Biochemist: The target is the carrier domain of polyketide synthase 1 from Metarhizium acridum: RDPMQALFKIVSEEIGIPSASVQNDLVFADYGVDSLLSLSISGRLREELDLDVESSVFETCATLADLATHLGFDT

The starting design is a 70-residue minibinder: SRRYAREVVEVFREMSPEEMAEAIRRYLRRRGNIRLVRALAEAVREEFDVGHPVVAEALALLEEVIRENQ

Computed backbone of the complex, before any changes:
Amino acid sequence: RDPMQALFKIVSEEIGIPSASVQNDLVFADYGVDSLLSLSISGRLREELDLDVESSVFETCATLADLATHLGFDT
Amino acid sequence: SRRYAREVVEVFREMSPEEMAEAIRRYLRRRGNIRLVRALAEAVREEFDVGHPVVAEALALLEEVIRENQ
């Protein structure tokens, strides 16, 4: 639960939208998540949440829900 | 963190100079992570010809951000 909140916070800050706008169905590509933003987000996930992720997860996870599932978070 | 340099190089290896410059400009419109910005500047020097005008301009943008952040 707290990890999901932290994930939403990082994603909202990186893509530049209010955290109230972040929902599970957020499609990364619609918000301009390209290769460099993927690196930035994955780097923060590693550093702040101690998650073992690389930027390539954004090639297989189209939505925030997909990413949460990949990371092993409960829905 | 320590993986930025390798990951950036792998990403840049798939880009033309023009694609790299556009991606950097797009990224820098955001707040930008200073650790990634430093890694980007280093990778630009490693993977692209800094004599190329597009590359030189992209590198200058990154270095300006670095200077502004100490």

Where do they meet?

Structural biologist: Around a target helix bearing L36, L37, L39 and S40. Binder A23, Y27, L36 and L40 cover this largely hydrophobic patch, while binder E7, R26 and R35 form salt bridges with target R46, D34 and E47, respectively. These structures and each mutation's effects are inferred from computation, not measured.

Biochemist: With that as the template, what does L36F do in the first round?

Structural biologist: It is computed to be favorable and becomes the template. The binder's leucine touched target L39 and S40; phenylalanine also reaches target L36. The larger side chain probably covers the hydrophobic patch more fully.

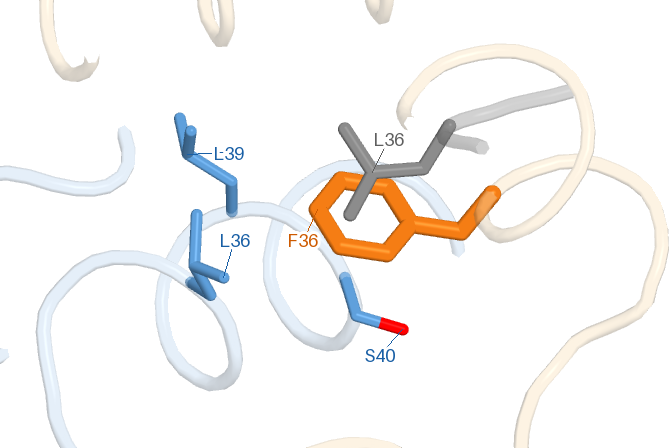
Binder L36F, with the old side chain gray, the new one orange, and target L36, L39 and S40 blue. Throughout, dashed lines are the polar contacts of just the one model drawn; the text counts only contacts that most of the models share.

Biochemist: What about R3N with L40F?

Structural biologist: The pair is predicted to bind more weakly, so the template stands. Asparagine gives up arginine's packing against target R46 and salt bridge to target E54. F40 meets target L36, as leucine did. Either mutation could be responsible.

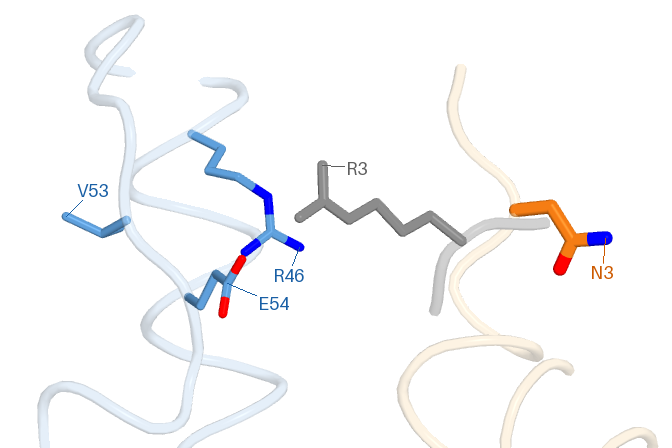
Binder R3N beside target R46, V53 and E54.

Biochemist: And R3E alone?

Structural biologist: Predicted binding is essentially unchanged, and the template keeps R3. Glutamate also loses the contacts with target R46 and E54, suggesting that they matter little and casting suspicion on L40F in the previous round.

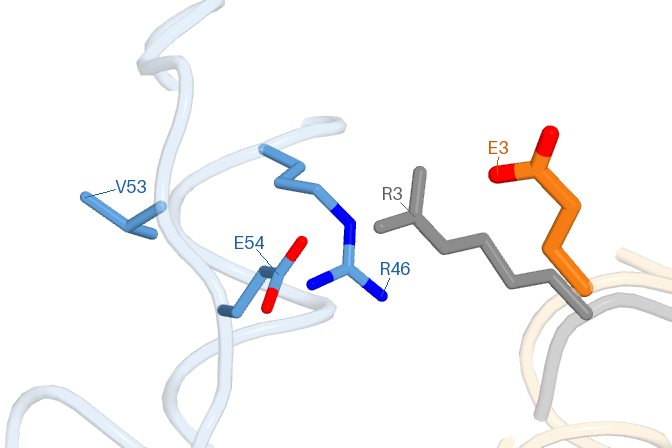
Binder R3E near target R46, V53 and E54.

Biochemist: How do E7A, F12Y, R30L and L40F fare together?

Structural biologist: They are computed to be strongly unfavorable and are dropped. No reliable bound arrangement emerges, so the new contacts are unknown. Alanine cannot keep E7's salt bridge to target R46, nor can leucine replace R30's hydrogen bonds to the backbone of target Y31 and G32. Both losses plausibly contribute.

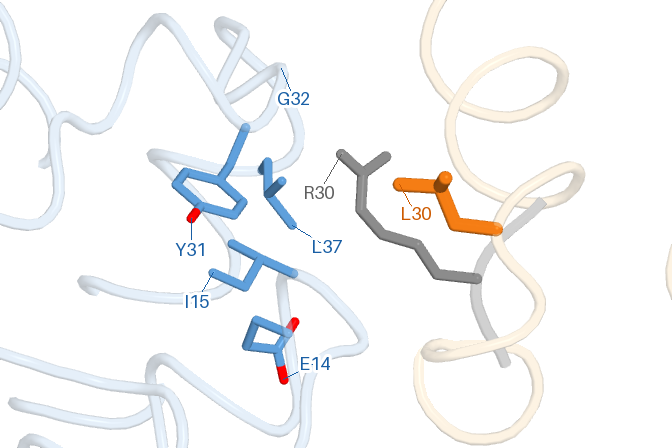
Binder R30L with target I15, Y31, G32 and L37.

Biochemist: What happens with Y4F and F12I?

Structural biologist: The combination is computed to be neutral, leaving the template as it is. F4 still rests against target G43 but loses tyrosine's hydrogen bonds to the backbone of target S40 and R44. I12 only grazes target L36, which phenylalanine packed against. Those contacts may be dispensable, or offset by new ones, including hydrogen bonds from binder E7 to target S55.

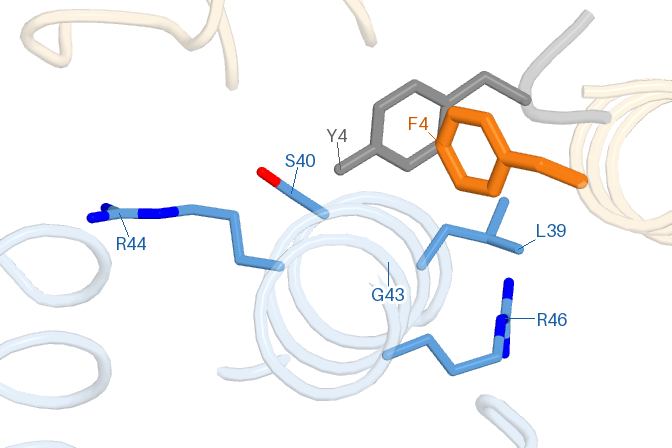
Binder Y4F near target S40, G43 and R44.

Biochemist: And Y27M?

Structural biologist: That variant is predicted to bind far more weakly and is set aside. Tyrosine lies against target L37 and S40 and hydrogen-bonds to the serine; with methionine, the binder has no dependable placement. The site seems to favor a ring that covers leucine while offering a hydroxyl to serine.

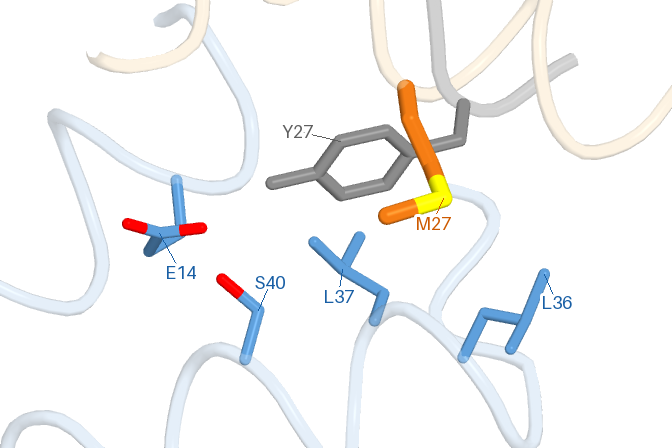
Binder Y27M beside target L36, L37 and S40.

Biochemist: What does N33Y do?

Structural biologist: It is computed to be highly unfavorable, so N33 stays. This binder loop residue only brushes target E14, S40 and R44, and the variant cannot be placed with confidence. Such light contacts don't explain the result, though tyrosine might crowd the interface or distort the loop.

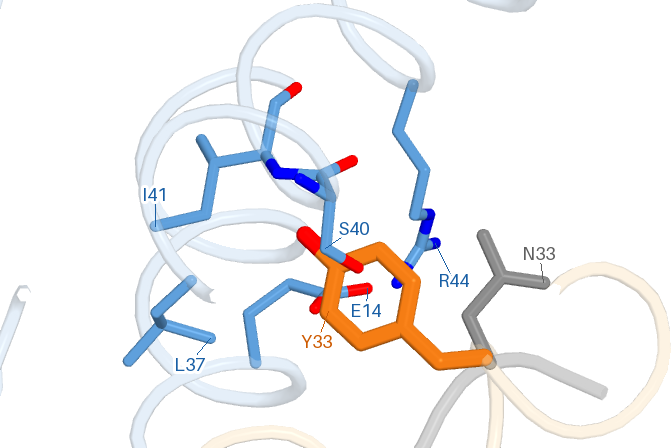
Binder N33Y laid onto the template's pose, near target E14, S40 and R44.

Biochemist: How about E7D, V11I, A23V and F36H?

Structural biologist: Much weaker binding is predicted, and none is retained. The shorter D7 loses the salt bridge to target R46. H36 hydrogen-bonds to target S40 but gives up phenylalanine's packing against target L36 and L39. I11 makes firmer contact with target S35 and L39, and V23 stays on target L36. The lost charge pairing and hydrophobic cover may both matter.

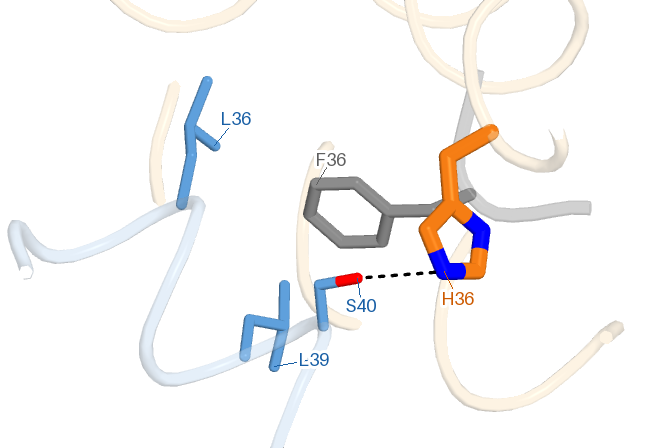
Binder F36H with target L36, L39 and S40.

Biochemist: What comes of R26Y, Y27D, N33Y and F36L?

Structural biologist: This set is computed to be very unfavorable and is discarded. It yields no trustworthy complex. It removes the arginine that pairs with target D34 and the ring on target L37 and S40, repeats N33Y and undoes L36F, so there are several plausible causes.

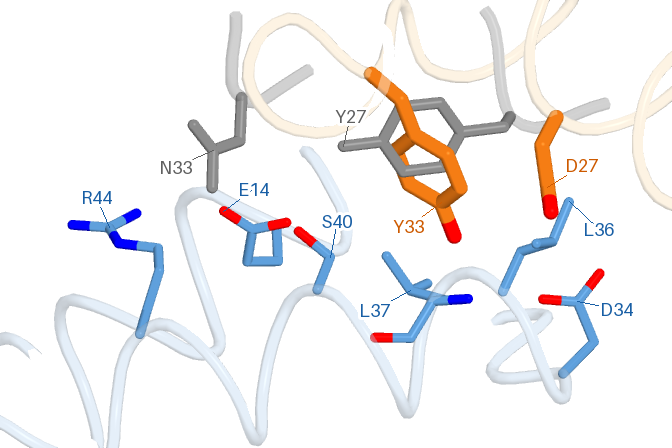
Binder Y27D and N33Y near target E14, D34, L37 and S40.

Biochemist: And the round with Y4R and G32P?

Structural biologist: That design is predicted to bind more tightly and becomes the template. R4 keeps the contact with target G43, trading tyrosine's backbone hydrogen bonds for a salt bridge to target E47. Neither glycine nor proline at binder position 32 holds a steady target contact, though proline may stiffen the loop. This round cannot divide the credit.

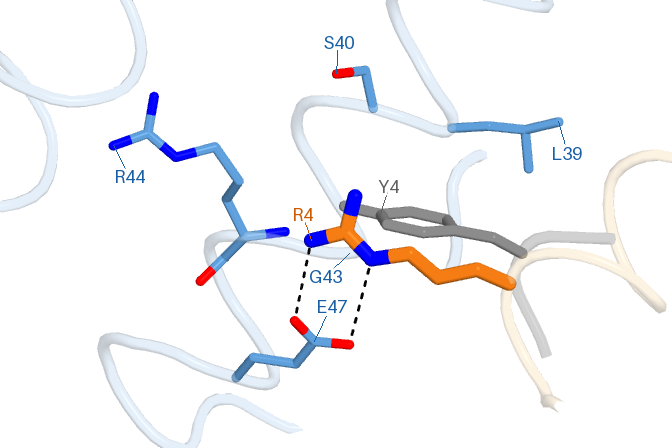
Binder Y4R beside target S40, G43, R44 and E47.

Biochemist: What about A5V, V11T, F36M and E68R?

Structural biologist: Together they are computed to be favorable, and all four enter the template. M36 touches target L36, L39 and S40, as phenylalanine did, and T11 keeps valine's contact with target L39. Binder positions 5 and 68 make no lasting target contact before or after. Binder Y27 regains a contact with target L36, perhaps because flexible methionine leaves it room, but the contacts single out no mutation.

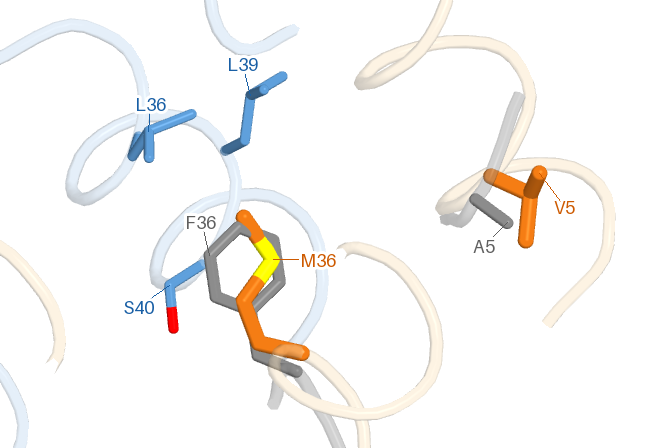
Binder F36M and A5V, with target L36, L39 and S40.

Biochemist: What does R4Y do in this template?

Structural biologist: It is predicted to bind much more weakly, so R4 remains. Tyrosine recovers its hydrogen bonds to the backbone of target S40 and R44 but forfeits the salt bridge to target E47. Both side chains touch target G43, so arginine's advantage here probably lies in complementing the acidic edge.

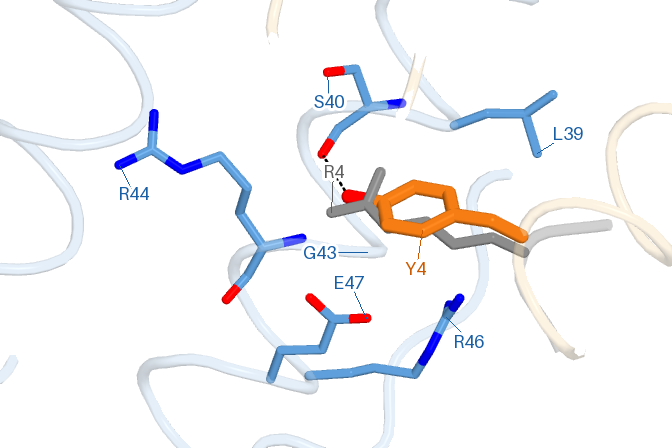
Binder R4Y near target S40, G43, R44 and E47.

Biochemist: And R3W, R4Q, A23M and L40I?

Structural biologist: They are computed to be unfavorable and are not adopted. W3 still lies against target R46 but loses the salt bridge R3 now makes with target D52. Uncharged Q4 loses the bridge to target E47 and scarcely reaches target G43. M23 and I40 keep contact with target L36, and M23 adds target S35. Losing R4 is a likely contributor, given the previous round.

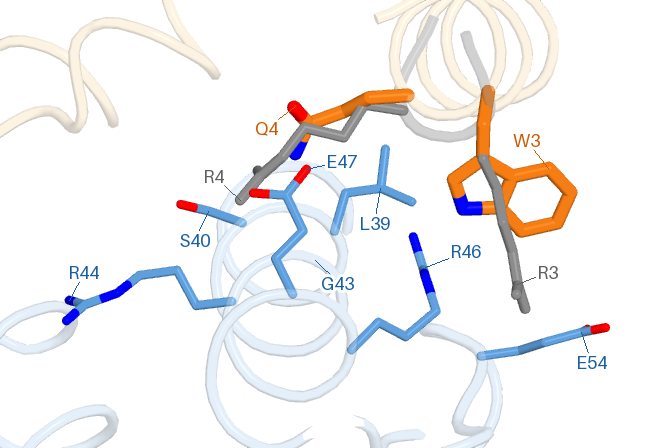
Binder R3W and R4Q with target G43, R46, E47 and E54.

Biochemist: How do E7D, T11D, Y27G and R35N turn out?

Structural biologist: The variant is predicted to bind far more weakly, and the template holds. Its position on the target is uncertain. Glycine removes Y27's ring and hydroxyl, asparagine cannot replace R35's salt bridge to target E47, and D11 puts a charge where threonine met target L39. D7 also shortens the partner of target R46. Any of these could contribute.

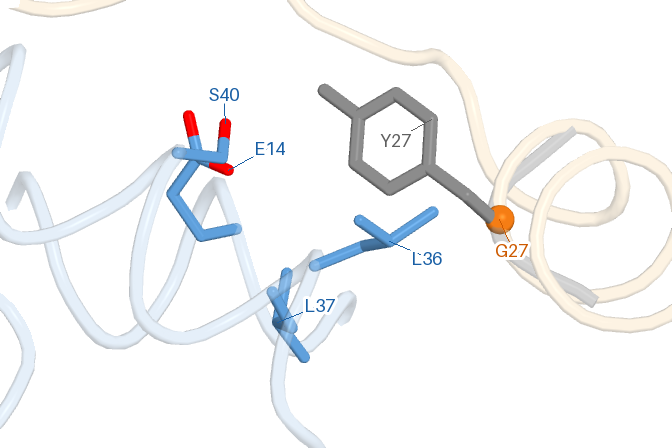
Binder Y27G laid onto the template's pose, beside target L36, L37 and S40.

Biochemist: What about L40H?

Structural biologist: It is computed to be strongly unfavorable, so binder L40 stays. Leucine nestles against target L36, whereas histidine leaves no convincing bound structure. A polar ring probably suits this hydrophobic spot poorly, and might also disturb the binder's own packing.

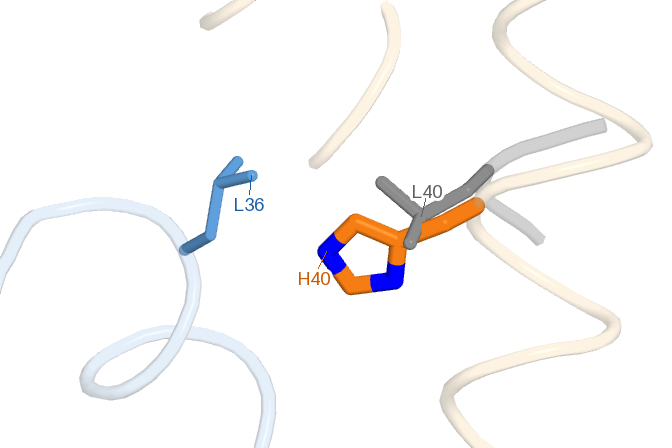
Binder L40H beside target L36.

Biochemist: And T11Y with M36Y?

Structural biologist: Far weaker binding is predicted, and neither is kept. Y11 extends from target L39 to target S35 and L36. Y36 retains methionine's partners and adds a hydrogen bond to the backbone of target L36. However, binder Y27 and L40 both lose that leucine, suggesting that the added bulk displaces more useful packing.

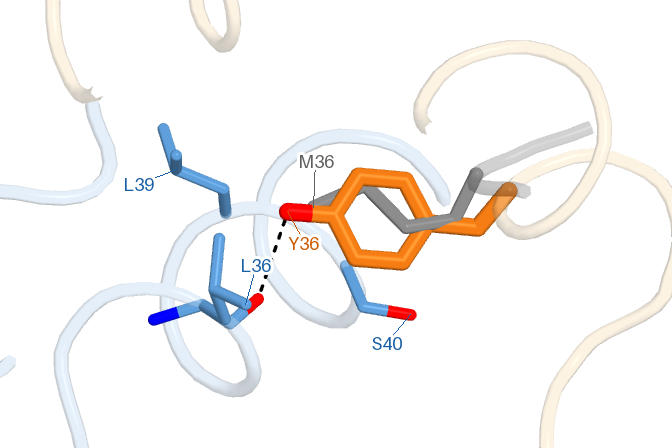
Binder M36Y with target L36, L39 and S40.

Biochemist: Which design is best overall?

Structural biologist: The template carrying Y4R, A5V, V11T, G32P, L36M and E68R, which is predicted to bind far more tightly than the start, with a confidently modelled interface: SRRRVREVVETFREMSPEEMAEAIRRYLRRRPNIRMVRALAEAVREEFDVGHPVVAEALALLEEVIRRNQ

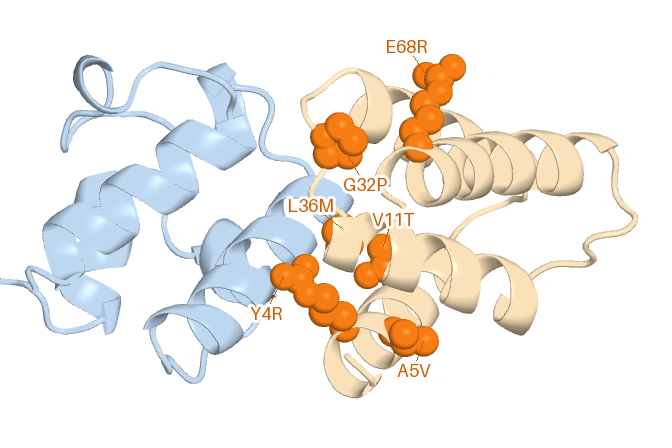
The final complex, with the target pale blue, the binder pale orange, and side chains that differ from the start as orange spheres.

Biochemist: So what does this target want from a binder?

Structural biologist: The predictions favor snug hydrophobic cover over target L36, L37 and L39. On the binder, that means leucine at 40, methionine or phenylalanine at 36, and tyrosine at 27, which also hydrogen-bonds to target S40. At the edge, they favor binder R4 paired with target E47.

The best design also keeps salt bridges from binder E7, R26 and R35, and hydrogen bonds from binder R30 to the target backbone, although those residues change only alongside others. Binder position 3 seems more tolerant. The predictions argue against losing binder Y27, placing tyrosine at 33 or histidine at 40, or combining tyrosines at 11 and 36.